The target, a putative restriction endonuclease domain-containing protein from Cyanobacteriota, poses a problem of mixed chemistry. Its site, made of loops and adjoining helices, sets leucines and prolines among charged side chains, so a binder must bury nonpolar surface without stranding polar groups. All structures and binding outcomes here are computed predictions, not assay measurements.

Target sequence: MVASISLNRIEIPAGQRIYLHDIDWQELEQILLELGDKRATRIAYFDGELEIRMPLPEHERAKVLISYLLVVLLEELDLPWESLGSSTFKKESMKAGIEPDDCFYLKNCRAMIRKKRLDLTIDPPPDLAIEVDLTSPTQISAYEALGVPEIWRYKNGKLVIFILADGHYIEVSISPTFPTLPVREGISRLLERSTEMLMSEAIKVFRQEVRQWLK

Starting binder, a nanobody: QVQLVESGGGLVQAGGSLRLSCAVSGRTSSIYMYGWFRQAPGKEREFVAGIYANFDKTYVADSAKGRFTISRDNAKNSVYLQMDSLKPEDTALYYCAAARGYLGKGGLTQEGFIYWGQGTQVTVSS

Backbone model:
Amino acid sequence: MVASISLNRIEIPAGQRIYLHDIDWQELEQILLELGDKRATRIAYFDGELEIRMPLPEHERAKVLISYLLVVLLEELDLPWESLGSSTFKKESMKAGIEPDDCFYLKNCRAMIRKKRLDLTIDPPPDLAIEVDLTSPTQISAYEALGVPEIWRYKNGKLVIFILADGHYIEVSISPTFPTLPVREGISRLLERSTEMLMSEAIKVFRQEVRQWLK
Amino acid sequence: QVQLVESGGGLVQAGGSLRLSCAVSGRTSSIYMYGWFRQAPGKEREFVAGIYANFDKTYVADSAKGRFTISRDNAKNSVYLQMDSLKPEDTALYYCAAARGYLGKGGLTQEGFIYWGQGTQVTVSS
């Protein structure tokens, strides 16, 4: 006899995560259905390992700021973009699924117009993901399997950039998406300074810095 | 690898028009921007015009504004430079180039572009 417990009876404290082992694809699909769309948790899945994490509230401000600073950069470059936030990206053939903290479609943005349901057999993965709690092998393996080319990670008050190279992520100092712009340093400086100013003030400062970069 | 092959150069009289073509092959999904550069004898290679690979945003150098138009046809894997109202100072070897990231206006230099064609000669007679 094995006890069964509904997922709605489980609480994951802020900043914590749980792991479910030996979850096949049909079980994953059922778990996602039971969790629903109106939750604060994020999932990661790779090859039978399911992670469910609860974000830290203090990291949510960092995520929002990084996303807004990216949008400022894109708008000053006059580039179109689309964001699907923490949507579930999954692909059965790769036995992988991930819900990023935020995600952006850049060169692929027009493919996502009017999408009501993601299907990674026909839709591309995000061009860029934002992560403020990227710490587990399950998260990393899921991203690698889904082929997300660039991840902007918040770590210790700074921006760290990873790119997918030969199936694995490596840390880089220069974003290949913005290869001539000091994105890592500039956003890291704003993350550090923004602890003593309003987010709206940080955005204005960053916009002026970007305008100087583009001269 | 990405390969770029220019064509359409030649001799034209001042005030005339010429259309350059750049055939693109290889891993085109990795390309974010295309550009045209030119190099006159004894001068540095200079940016002429650029276009994003998946968007209709373009840049044109001040020396070519109102006269040159860059375009692309992704179905044909081709990039074009329409040159109108040509002047003798437009005489140069014209290069097609491609970049693997978004460069922005300040990055439209030869250092920002990774792939290069062999060039096509444009000669404008007075």

Numbering runs sequentially along each chain, not by an antibody scheme. The baseline is the best design so far.

## Trial 1: L103→M and G112→N

Both changes lie in the binder's CDR3, whose original contacts are unknown because the starting design has no reliable pose. The variant is predicted to bind far better and becomes the baseline. M103 packs against target P179 and T180, and N112 against T180. Flexible methionine may mould to this loop, but the trial cannot separate the two changes.

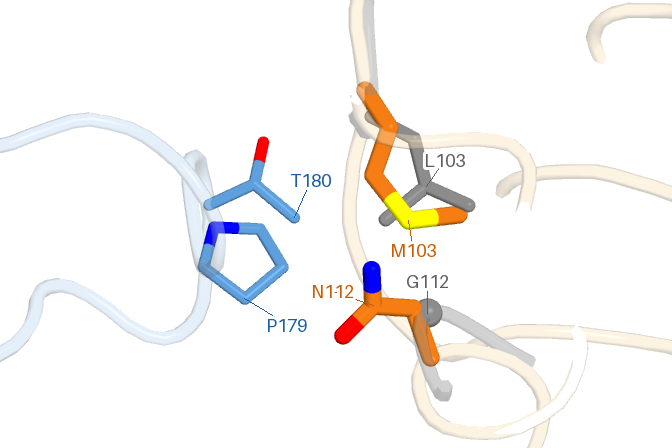
L103→M and G112→N beside target P179 and T180, with old side chains gray, new ones orange and target residues blue. In every panel, a dashed line is a polar contact in that particular model; the discussion ignores those that don't recur across predictions.

## Trial 2: Y32→A and Y34→L

In CDR1, Y32 rests against target K107, while Y34 has no persistent target contact. The pair scores above the baseline and is kept. Neither new residue contacts the target steadily, and binder I31 loses its backbone hydrogen bond to K107, so the contacts do not explain the gain.

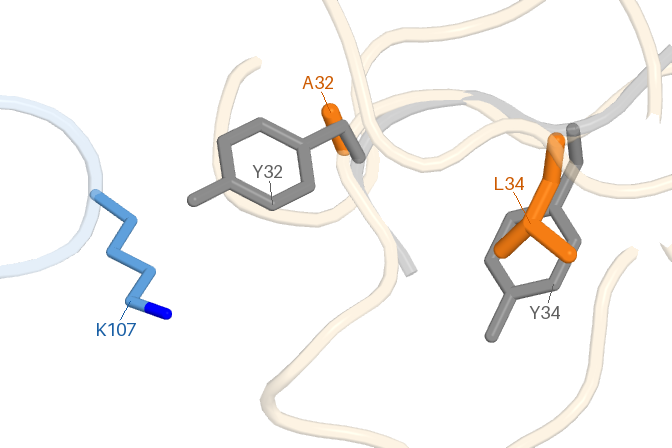
Y32→A and Y34→L, shown with target K107.

## Trial 3: F55→S

F55, in CDR2, lies against target L79, P80, K107 and C109. With serine, the binder is predicted to bind more tightly, and the change is carried forward. S55 touches only P80, but binder N54 gains hydrogen bonds to the target's L106 backbone and R110, and the backbone of binder R100 gains one to K107. Removing the ring probably lets these polar groups approach.

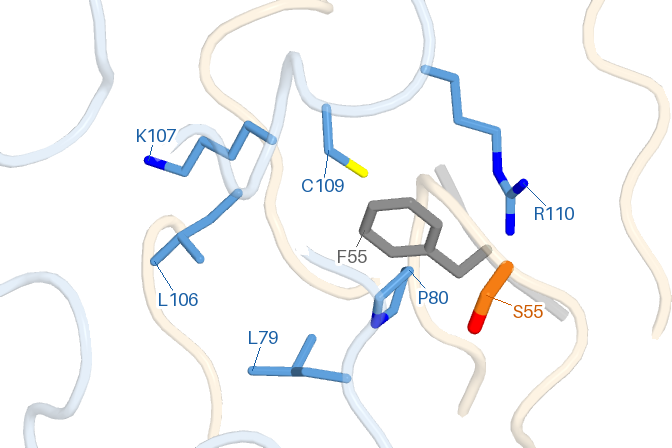
F55→S among target L79, P80, L106, K107, C109 and R110.

## Trial 4: Y52→P

CDR2's Y52 hydrogen-bonds to the backbone of target L77 and packs against L79. The variant underperforms in silico and is dropped. Proline retains the L79 contact but cannot donate a hydrogen bond. Binder S55 trades its P80 contact for a bond to the D78 backbone, while the N54–R110 bond and binder K57's salt bridge to D78 disappear, suggesting that CDR2 shifts.

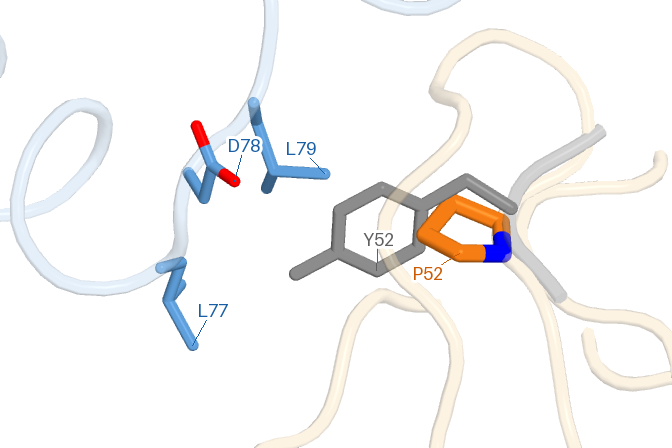
Y52→P beside target L77, D78 and L79.

## Trial 5: Y102→D and G106→S

In CDR3, Y102 packs against target L79, K107 and T177 and forms a main-chain hydrogen bond with T177; G106 grazes L214 and K215. The model finds the variant much less likely to bind, and the baseline stands. No reliable pose emerges. Replacing a well-packed ring with a small, charged group is a plausible cause, though serine may contribute.

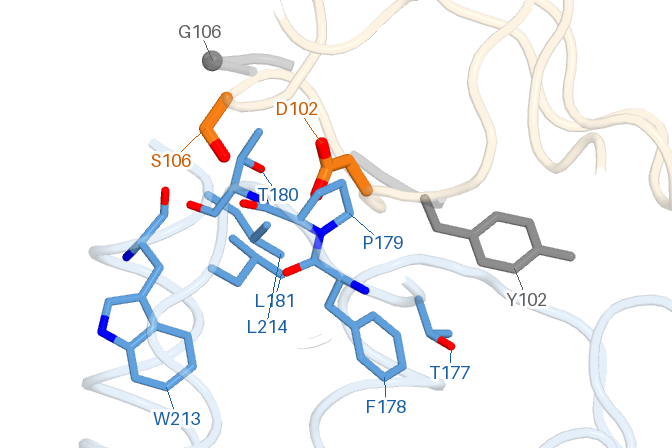
Y102→D and G106→S laid onto the earlier pose, near target T177 to L181, W213 and L214.

## Trial 6: R100→G and G101→D

R100 bonds to target K107 through its backbone, and its CDR3 neighbour G101 brushes P176, T177 and P179. This pair scores far below the baseline and is discarded. The model cannot place it with confidence. Glycine may loosen the loop, or aspartate may force a charge against the target's prolines.

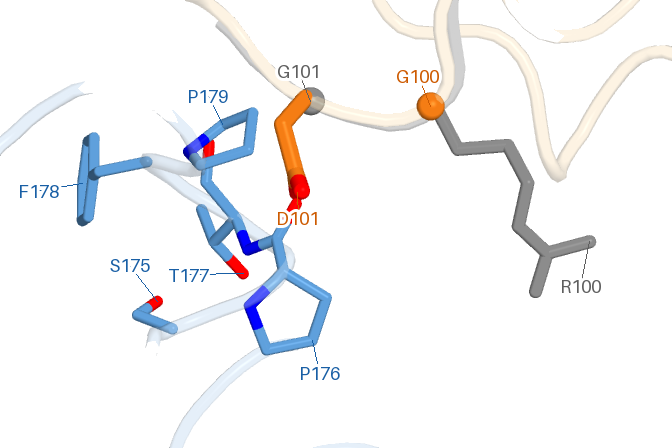
R100→G and G101→D laid onto the earlier pose, beside target S175 to P179.

## Trial 7: R100→K

Here R100, with its backbone bond to target K107, changes alone. Predicted binding is about the same, so arginine stays. Lysine preserves the bond, as expected of a main-chain interaction.

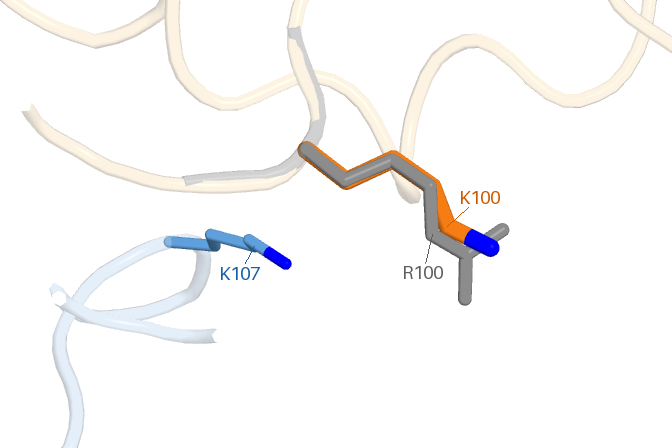
R100→K beside target K107.

## Trial 8: Y102→K and G106→L

These changes replace the ring lying on target L79, K107 and T177 and the glycine skimming L214 and K215. The variant is predicted to bind far worse and is set aside. It has no dependable pose. As in trial 5, losing the aromatic packing could be responsible, but position 106 again changes too.

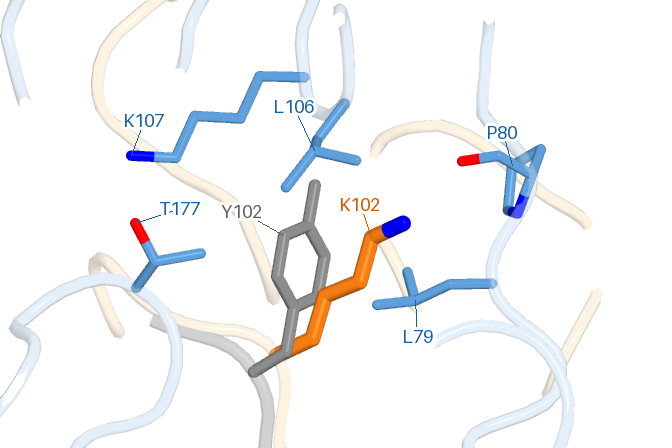
Y102→K laid onto the earlier pose, among target L79, P80, L106, K107 and T177.

## Trial 9: K57→G and M103→L

CDR2's K57 packs against target D78 and forms a salt bridge with it, while M103 covers P179 and T180. The variant underperforms by a wide margin in silico and is not kept. G57 hardly reaches D78, and L103 packs only against P179. Binder Y102 gains contacts with target L106, K107 and F178, but these apparently cannot offset the lost charge pair and T180 packing.

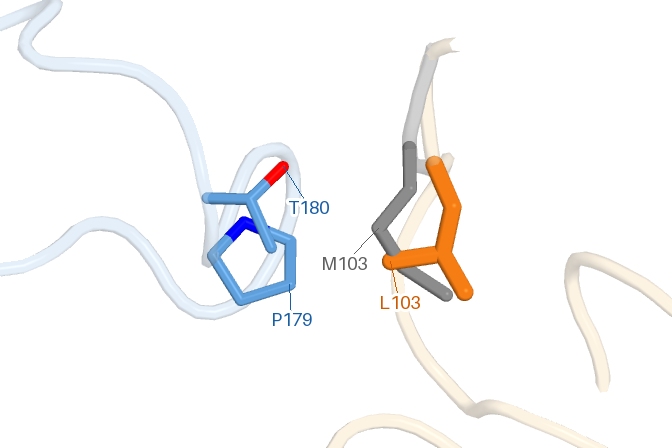
M103→L beside target P179 and T180.

## Trial 10: G104→P and G106→N

Both CDR3 glycines make only glancing contact, G104 with target L77 and L214, and G106 with L214 and K215. The variant is more likely to bind, by the model, and becomes the baseline. P104 packs against L77, L181 and L214, while N106 hydrogen-bonds to the backbone of W213, L214 and K215. Proline plausibly fills a leucine patch and stiffens the loop, and the amide suits exposed backbone at the target's C-terminus. Either or both may supply the gain.

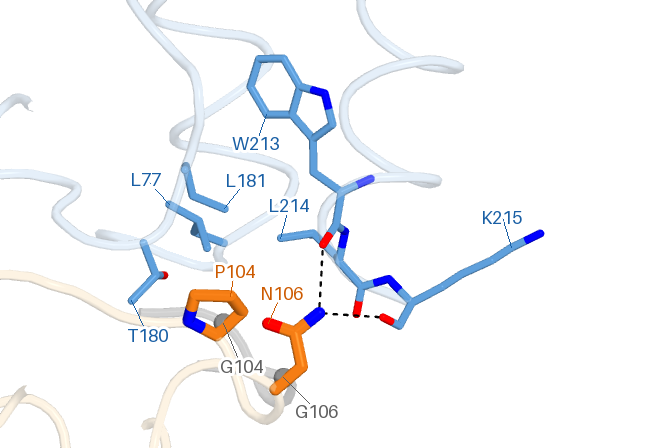
G104→P and G106→N among target L77, T180, L181, W213, L214 and K215.

## Trial 11: M103→G

This change removes the side chain covering target P179 and T180. The binder is predicted to bind much more weakly, so methionine remains. G103 merely brushes L77 and T180, suggesting that methionine's packing is an important part of the interface.

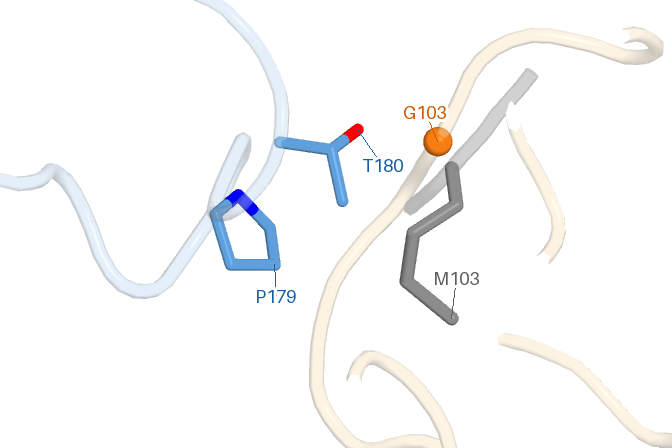
M103→G beside target P179 and T180.

## Trial 12: Y52→N and M103→L

Y52 contacts the target's L77 backbone and L79, and M103 contacts P179 and T180. Together the changes score below the baseline and are dropped. N52 only grazes D78 and L79, L103 again misses T180, and binder P104 loses its packing on L77, although Y102 gains a bond to the K107 backbone. Both replacements may be too short.

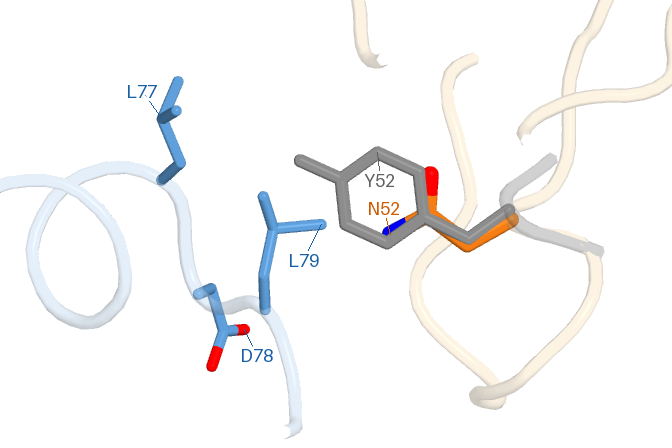
Y52→N beside target L77, D78 and L79.

## Trial 13: I31→L and Y59→E

I31 in CDR1 lightly touches target K107, and Y59 in CDR2 lightly touches L77. The variant is predicted to bind far worse, leaving the baseline unchanged. It has no reliable pose, a result that such marginal contacts do not explain.

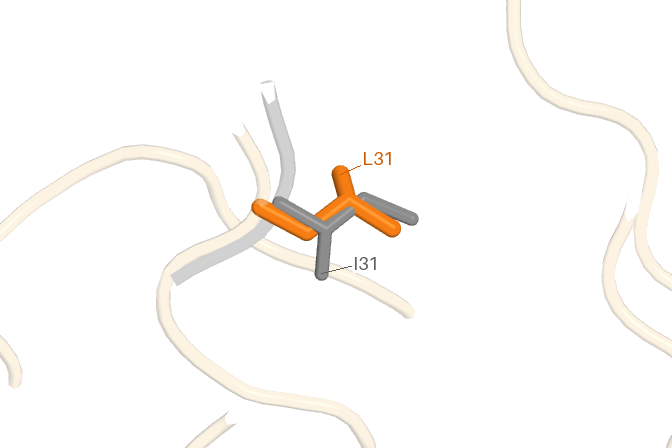
I31→L laid onto the earlier pose, with no target residue close enough to draw.

## Trial 14: G101→D and G107→Y

In CDR3, G101 skims target P176, T177 and P179, and G107 skims T180. The variant scores far below the baseline and is discarded. No convincing pose is found. Aspartate at 101 also accompanies the loss of pose in trial 6, hinting at limited room, but it is never tested alone, and tyrosine could also crowd the loop.

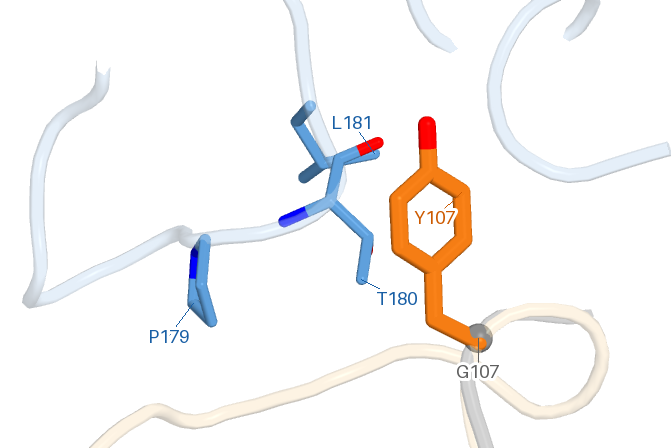
G107→Y laid onto the earlier pose, near target P179, T180 and L181.

## The resulting design

The best design comes from trial 10 and combines Y32→A, Y34→L, F55→S, L103→M, G104→P, G106→N and G112→N. It is predicted to bind far better than the start, with a confidently modelled interface.

Final sequence: QVQLVESGGGLVQAGGSLRLSCAVSGRTSSIAMLGWFRQAPGKEREFVAGIYANSDKTYVADSAKGRFTISRDNAKNSVYLQMDSLKPEDTALYYCAAARGYMPKNGLTQENFIYWGQGTQVTVSS

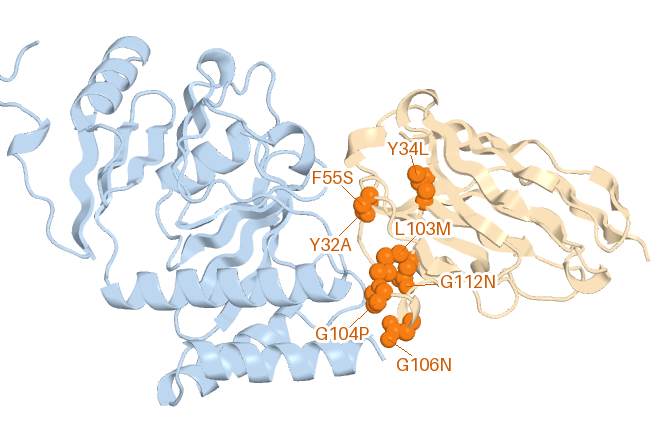
The final complex, with the target pale blue, the binder pale orange and side chains that differ from the start as orange spheres.

## What the target wants

The predictions favor nonpolar packing framed by hydrogen bonds, many to the target's backbone. In CDR3, they favor an aromatic ring at 102 against target L79 and K107, methionine at 103 across P179 and T180, proline at 104 in the leucine patch, and an amide at 106 facing the C-terminus. Position 100 binds through its backbone and accepts arginine or lysine. In CDR2, they favor tyrosine at 52 reaching L77 and L79, asparagine at 54 bonding to target L106 and R110, a small residue at 55 beside P80, and a positive charge at 57 opposite D78.

They disfavor phenylalanine at 55 and shorter side chains at 52 or 103. On the weaker evidence of paired changes, they also argue against charge at 101 or 102, bulk at binder position 107, removing K57, and combining I31→L with Y59→E.